Design review of a minibinder against sporulation protein YabP

The target is sporulation protein YabP from Bacillaceae.

Target sequence: MDSTGGKTVEHDVTMRGRKVIEITGVKQVESFDSEEFLLETVMGFLSIRGQNLQMKNLDVDKGVVSIKGKVYDLVYVDEHGGDKAKGLFSKLFK

Starting binder sequence: SSEKEKILNQLKNAFRQIEELEKEVSKLNKEDLDPAEKTLSNYQTFFAEQKKAVEKLPEKERRELKKEIRELQKFAFEVLVEVFKQKKKQ

Co-folded model of the target and the binder:
């Protein structure tokens, strides 16, 4: 698994025109679909919900994710991992 | 249920397609990386559609399939990461 290696990066959220959002301090992406991104950041898990969300750019080394689309809300969630039970695809992931 | 099986089959097909891309990504040239990125981005719509389809199922099946969709999303994202890494090298 690739990670940013724990480099210290400030977590910022920048949104321009409610069309593009840039997030820094991203450690992992747990969900990315056209209506929801769930990001593990250095400041916790961040849920971004919207319409026609598409990943525009990604810089893994710097932990930067850029999302294009209409953003409805951003919510920090502390307890997302209650569904850590192994599924079929988790075994196939290797 | 029959609907659970249909969703699982669609997830299996998506997994195979993403796995094929994972195996080839390090060998793709610049002209092939943009189509690869587009293919993975199109799965974002697929994932949203599958999450909606799962909401019609009984609770136990919903929880099981939501976990499978999440794992597939993580896999697809990791492959997309490799696509962007390859694009930076070129």
């Amino acid at each position: 698994m690739d990670s940013t290696g724990g480099k210290t990066v400030e977590h910022d959220v920048t949104m321009r025109g409610r069309k593009v959002i840039e997030i820094t301090g991203v450690k992992q992406v747990e969900s990315f679909d056209s209506e929801e991104f769930l990001l593990e950041t250095v400041m916790g898990f961040l849920s971004i919900r919207g319409q026609n969300l598409q990943m525009k750019n990604l810089d893994v080394d710097k932990g930067v994710v850029s999302i294009k689309g209409k953003v409805y809300d951003l919510v920090y969630v502390d307890e997302h991992g209650g569904d850590k039970a192994k599924g079929l695809f988790s075994k196939l992931f290797k | 249920s029959s609907e659970k099986e249909k969703i699982l089959n669609q997830l299996k097909n998506a997994f195979r397609q993403i796995e094929e891309l994972e195996k080839e990504v390090s060998k793709l040239n610049k002209e092939d990386l943009d189509p690869a990125e587009k293919t993975l981005s199109n799965y974002q719509t697929f994932f949203a559609e599958q999450k909606k389809a799962v909401e019609k199922l009984p609770e136990k099946e919903r929880r099981e399939l939501k976990k499978e969709i999440r794992e597939l999303q993580k896999f697809a994202f990791e492959v997309l990461v490799e696509v962007f890494k390859q694009k930076k090298k070129q």

Every structure and outcome here is a computed prediction, with no experimental measurement behind it.

1. L11Q edits the binder's first helix, where the leucine rests against target F89. Honestly, the variant looks like a wash in the prediction, and the starting design remains the parent sequence. Q11 has no lasting contact with the target, which suggests that the hydrophobic contact with F89 is dispensable.

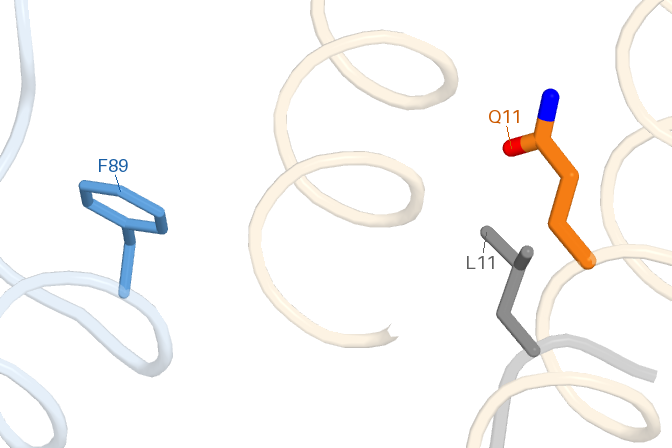
L11Q is shown near target F89, with the old side chain in gray, the new one in orange and the target in blue. Each close-up shows one of several predicted models, with close polar atoms joined by dashes; the discussion ignores those that don't recur across predictions.

2. Q44V changes a glutamine in the second helix that lies against target F32 and D33, hydrogen-bonds to the backbone of target L53 and M55, and pairs its own backbone with that of target S34. Against the parent sequence, the edit is predicted to make a far poorer binder. No reliable bound arrangement emerges. Valine is shorter and has no amide, so it probably cannot replace the glutamine's bonds to the target backbone.

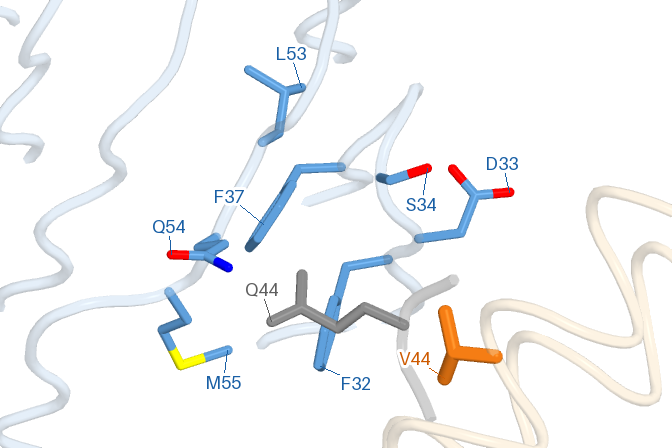
Q44V is shown among target F32, D33, S34, L53 and M55.

3. Q73R replaces a glutamine in the third helix that touches target S31 and hydrogen-bonds to both S31 and D33. The computed consequence for complex formation is a large loss, and the binder cannot be placed with confidence. Although arginine could in principle pair with target D33, its long side chain may not fit this close to the strand.

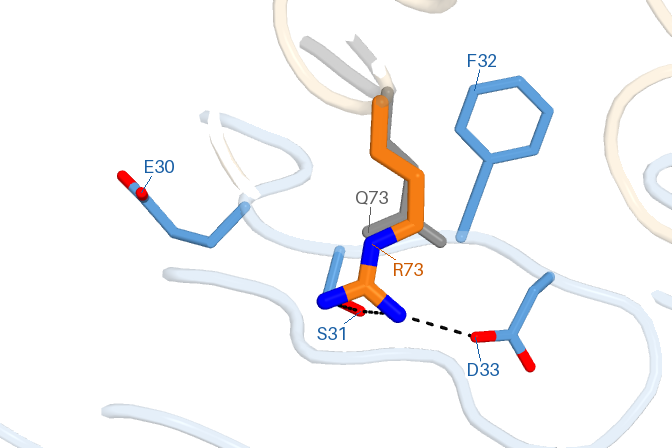
Q73R is shown beside target E30, S31, F32 and D33.

4. E82K reverses the charge at a third-helix position with no persistent target contact. The variant's modelled engagement with the target likely remains steady, and the edit is not kept. K82 also stays clear of the target, which probably explains why either charge is tolerated.

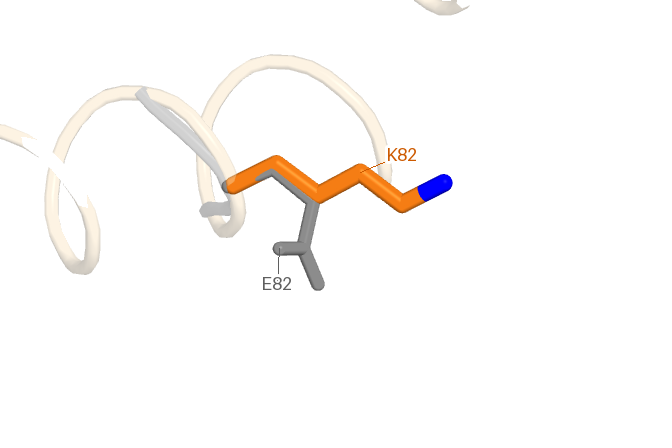
E82K is shown with the old binder laid onto the new pose and no target residue near enough to draw.

5. F77L trims a third-helix residue that sits against target V29, F32, M55 and L58. The prediction looks like an improvement, and this variant becomes the parent sequence. L77 meets the same hydrophobic residues, while binder E37 gains a salt bridge to target K56 and binder Q44 reaches target Q54. Some contacts lapse, including the salt bridge from binder K74 to target E30. A smaller hydrophobic side chain may let the helices settle better over this patch.

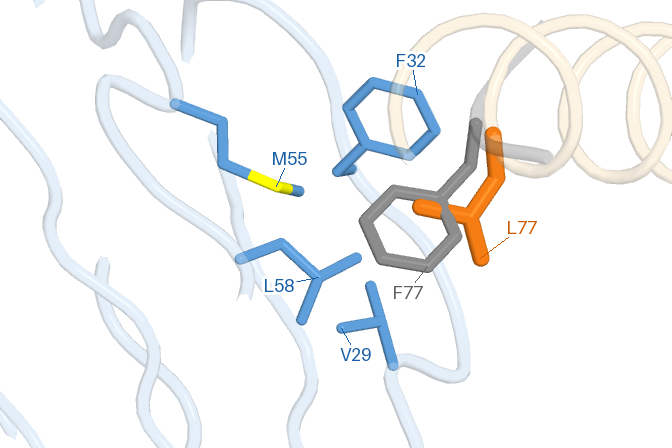
F77L is shown against target V29, F32, M55 and L58, with the old binder laid onto the new pose.

6. K66M removes a positive charge in the third helix, at a lysine with no regular target partner. Compared with the parent sequence, the variant is predicted to bind less well. M66 only grazes target F93. Binder K51 gains a hydrogen bond to target S31, and binder S41 loses its bond to target Q54, but these small changes do not clearly explain the result.

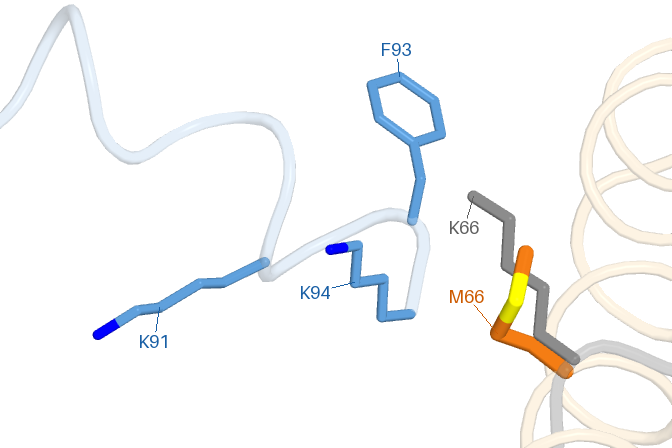
K66M is shown near target K91, F93 and K94.

7. K88R edits the end of the third helix, where the lysine lies against target D59 and forms a salt bridge with it. The expected effect on complex formation is a loss, so the edit is set aside. R88 keeps those interactions and adds hydrogen bonds to target N57 and the backbone of target L58. Elsewhere, hydrogen bonds from binder S41 to target Q54 and from binder Q73 to target S31 disappear, which may outweigh the local gain in this background.

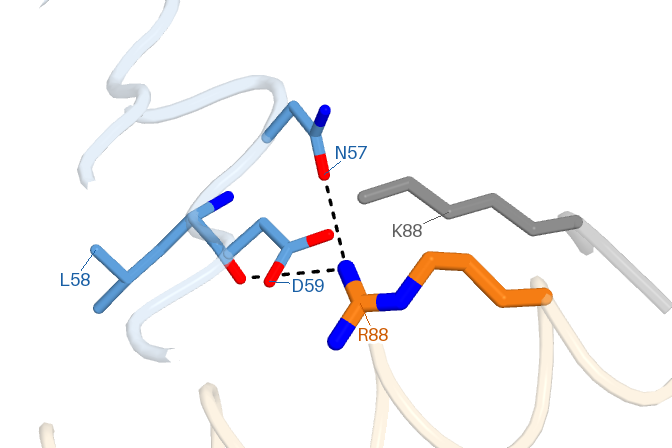
K88R is shown beside target N57, L58 and D59.

8. Q44M substitutes methionine for the glutamine that contacts target F32, D33 and Q54 and bonds to the target backbone at S34, L53 and M55. Predicted engagement with the target fades sharply. The binder shifts, leaving M44 against target S31 and F32, and the salt bridge from binder E37 to target K56 breaks. Methionine is about as long as glutamine, so the missing amide is a likelier cause than reach.

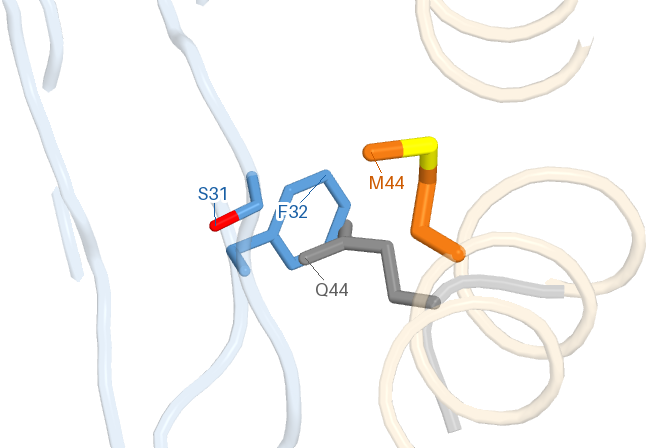
Q44M is shown by target S31 and F32, with the old binder laid onto the new pose.

9. A76S adds a hydroxyl to a third-helix alanine that only brushes target F32. Honestly, this looks like a long step backward in the prediction. No dependable pose is found, so contacts offer no explanation. Serine favors helices less than alanine does, and its hydroxyl may be poorly accommodated beside the aromatic ring.

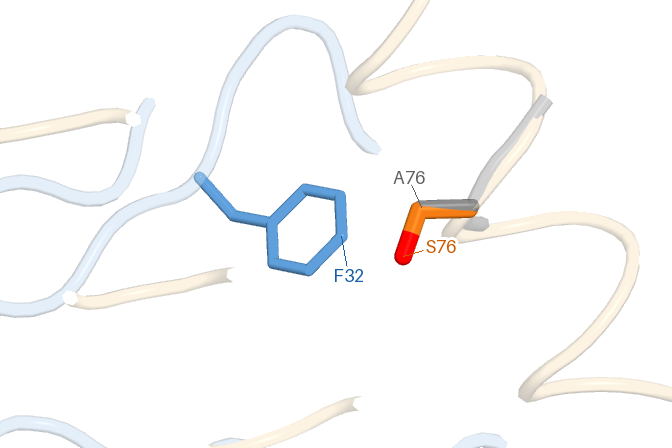
A76S is shown near target F32, with the variant laid onto the earlier design's pose.

10. Q44M and Q86E come together. Binder Q44 holds the target backbone at S34, L53 and M55, whereas Q86 in the third helix has no sustained target contact. Against the parent sequence, the pair is predicted to give a much poorer binder. The pose moves, M44 lies on target S31 and F32, and E86 finds no partner. Since Q44M alone causes a large loss, it is probably enough to account for this one.

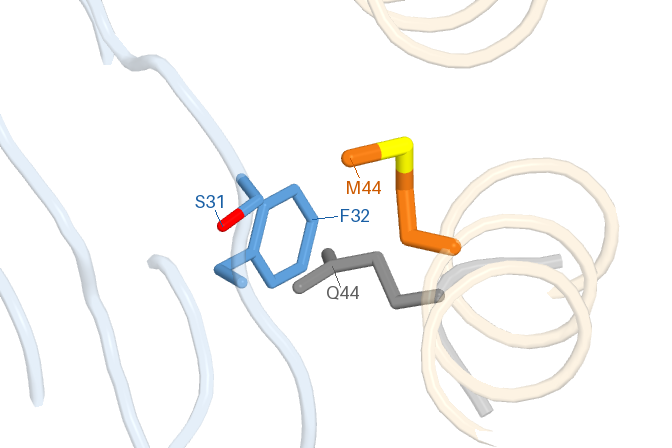
The Q44M edit of this pair is shown by target S31 and F32, with the old binder laid onto the new pose.

11. L80Y enlarges a third-helix leucine that touches target M55. The computed result for complex formation is a large gain, and L80Y joins F77L in the parent sequence. Y80 keeps the contact with target M55 and also reaches target F32, so the broader ring probably covers this hydrophobic surface more fully. The gain comes despite lost hydrogen bonds from binder S41 to target Q54 and from binder Q73 to target S31.

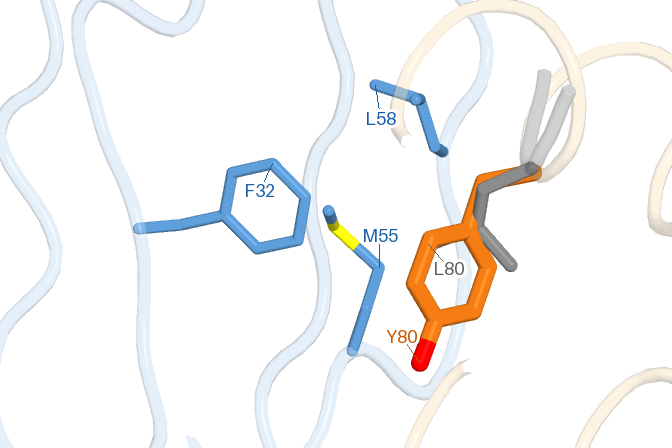
L80Y is shown with target F32, M55 and L58.

12. Q44F and F47H alter neighboring turns of the second helix, where Q44 bonds to the target backbone and F47 leans on target D33. The variant's modelled engagement likely falls steeply. F44 retains contact with target F32 and D33 and the backbone pairing with S34, but the bonds to target L53 and M55 are gone. H47 touches target D33 and hydrogen-bonds to it. Losing the amide fits the other results at position 44, although this variant cannot separate the two edits.

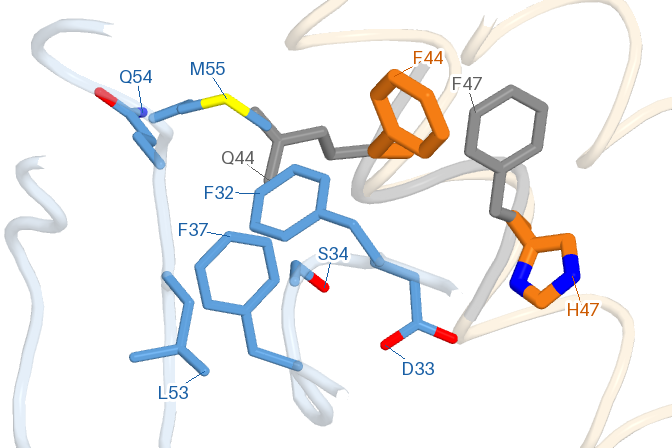
Q44F and F47H are shown among target F32, D33, S34, L53 and M55.

13. F47D puts an aspartate in place of the binder ring that rests on target D33. In the prediction, this looks like a major step backward. D47 stays close to target D33, bringing negative charges together, and binder K51 loses its salt bridge to target E36. Repulsion from this acidic stretch of the target probably compounds the loss of the ring.

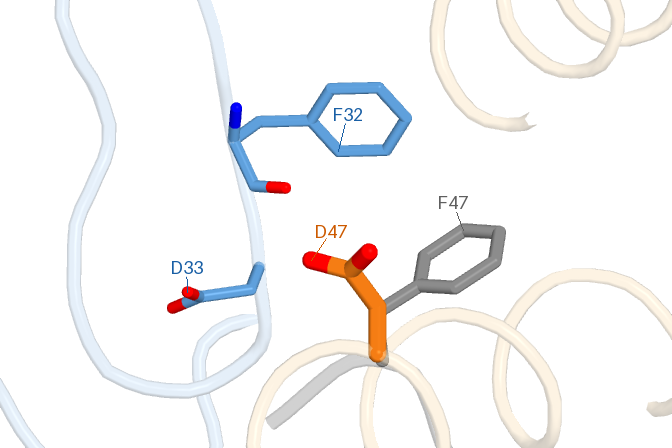
F47D is shown next to target F32 and D33.

14. F47I exchanges the same ring over target D33 for a branched aliphatic side chain. Relative to the parent sequence, the edit is predicted to leave a poorer binder. I47 still touches target D33, but binder Q44 loses its contact with target Q54 and its bond to the backbone of target L53. Hydrophobicity alone seems insufficient, and the ring's shape may help position the nearby glutamine.

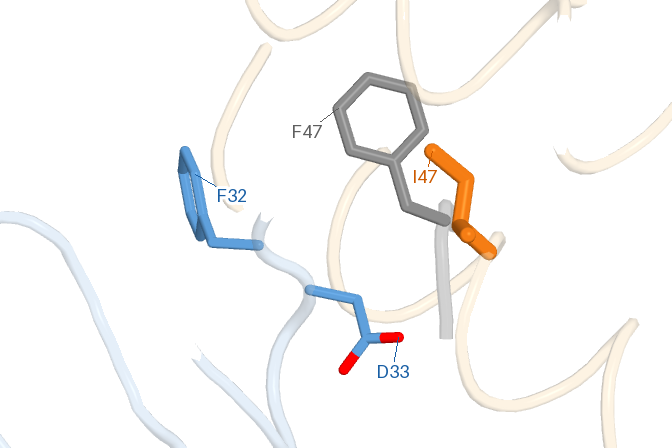
F47I is shown next to target F32 and D33.

15. K52R and K88R replace lysines in the second and third helices that form salt bridges with target E35 and D59, respectively. The predicted consequence for complex formation is a gain, and both edits enter the parent sequence. Both bridges persist, and R88 also lies against target D59 and hydrogen-bonds to target N57 and the backbone of L58. Arginine's broader charged group may help, but K88R makes these same contacts in variant 7 and fares worse there. The difference could come from K52R, from the L80Y background or from their combination with K88R.

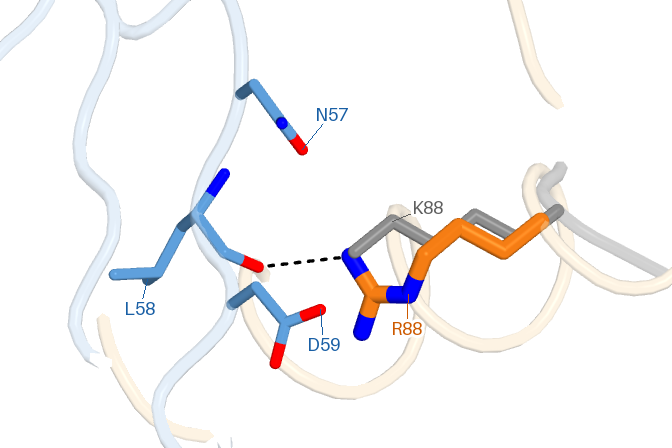
The K88R edit of this pair is shown beside target N57, L58 and D59.

16. Q44M is applied to the updated parent sequence, in which the glutamine sits among target F32, D33, S34 and Q54 and bonds to the target backbone at D33, S34, L53 and M55. Expected engagement with the target drops markedly. The binder moves, and M44 keeps contact with target F32 and D33 and the backbone pairing with S34 but none of the other bonds. The gains made elsewhere apparently cannot compensate for the amide.

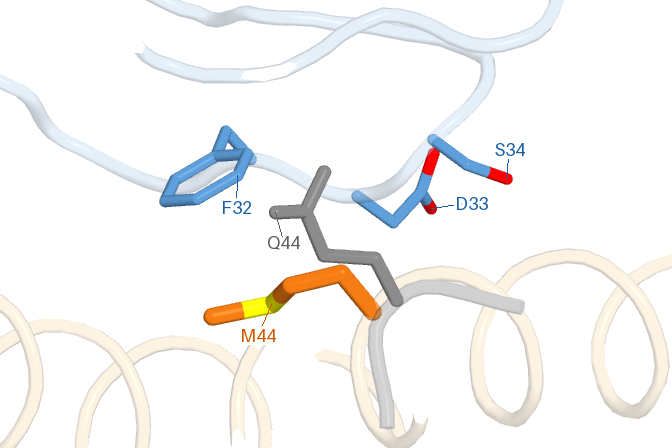
Q44M is shown by target F32, D33 and S34, with the old binder laid onto the new pose.

17. R70M replaces a third-helix arginine that lies against target F93. The modelled variant looks like a step backward and is not kept. M70 leaves target F93 and only skims target E30, while binder K51 loses its salt bridge to target E36. Arginine's flat, charged group may suit the aromatic ring better than methionine does.

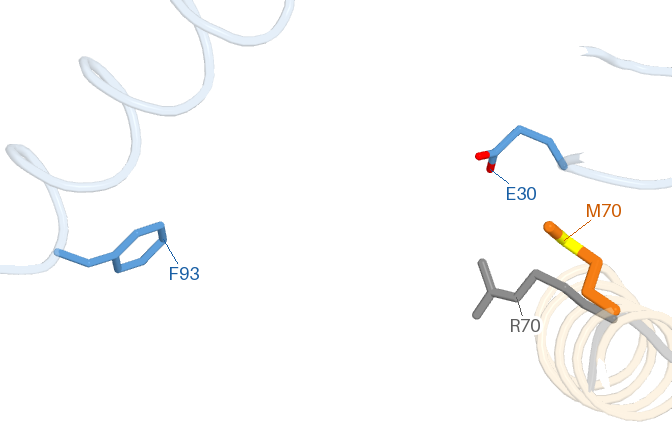
R70M is shown with target E30 and F93.

The best design overall is variant 15, which carries K52R, F77L, L80Y and K88R. It is predicted to bind far better than the starting design, and its interface is modelled with confidence.

Final binder sequence: SSEKEKILNQLKNAFRQIEELEKEVSKLNKEDLDPAEKTLSNYQTFFAEQKRAVEKLPEKERRELKKEIRELQKFALEVYVEVFKQKRKQ

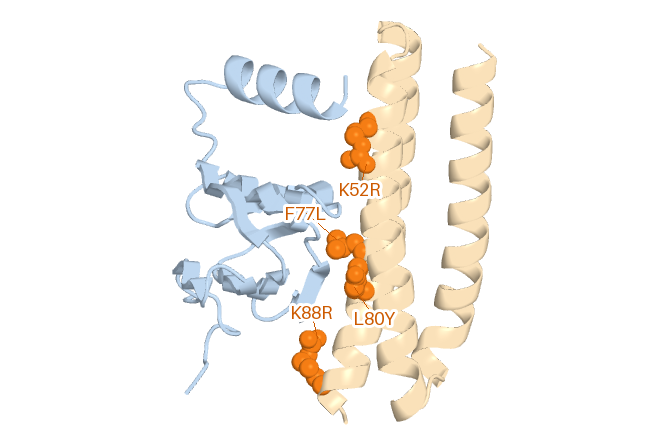
The final complex is shown with the target in pale blue, the binder in pale orange and the side chains that differ from the start as orange spheres.

On the binder's second helix, the predictions favor glutamine at position 44, whose amide can bond to the target backbone around L53 and M55. Every variant with a hydrophobic replacement there fares far worse. The acidic target residues D33, E35 and E36 are met by positive side chains at binder positions 51 and 52, and by phenylalanine at 47, where isoleucine is disfavored and aspartate strongly so.

On the third helix, the predictions favor closely matched hydrophobic shapes over target V29, F32, M55 and L58: leucine rather than phenylalanine at binder position 77, and tyrosine rather than leucine at 80. Binder V81 and F84 extend that surface, though neither is varied. Arginine at binder position 88, facing target D59, is favored only in the design that also has R52 and Y80. The edits to avoid on this helix are arginine in place of Q73, serine in place of A76, and methionine in place of K66 or R70, both of which touch target F93 in the final complex.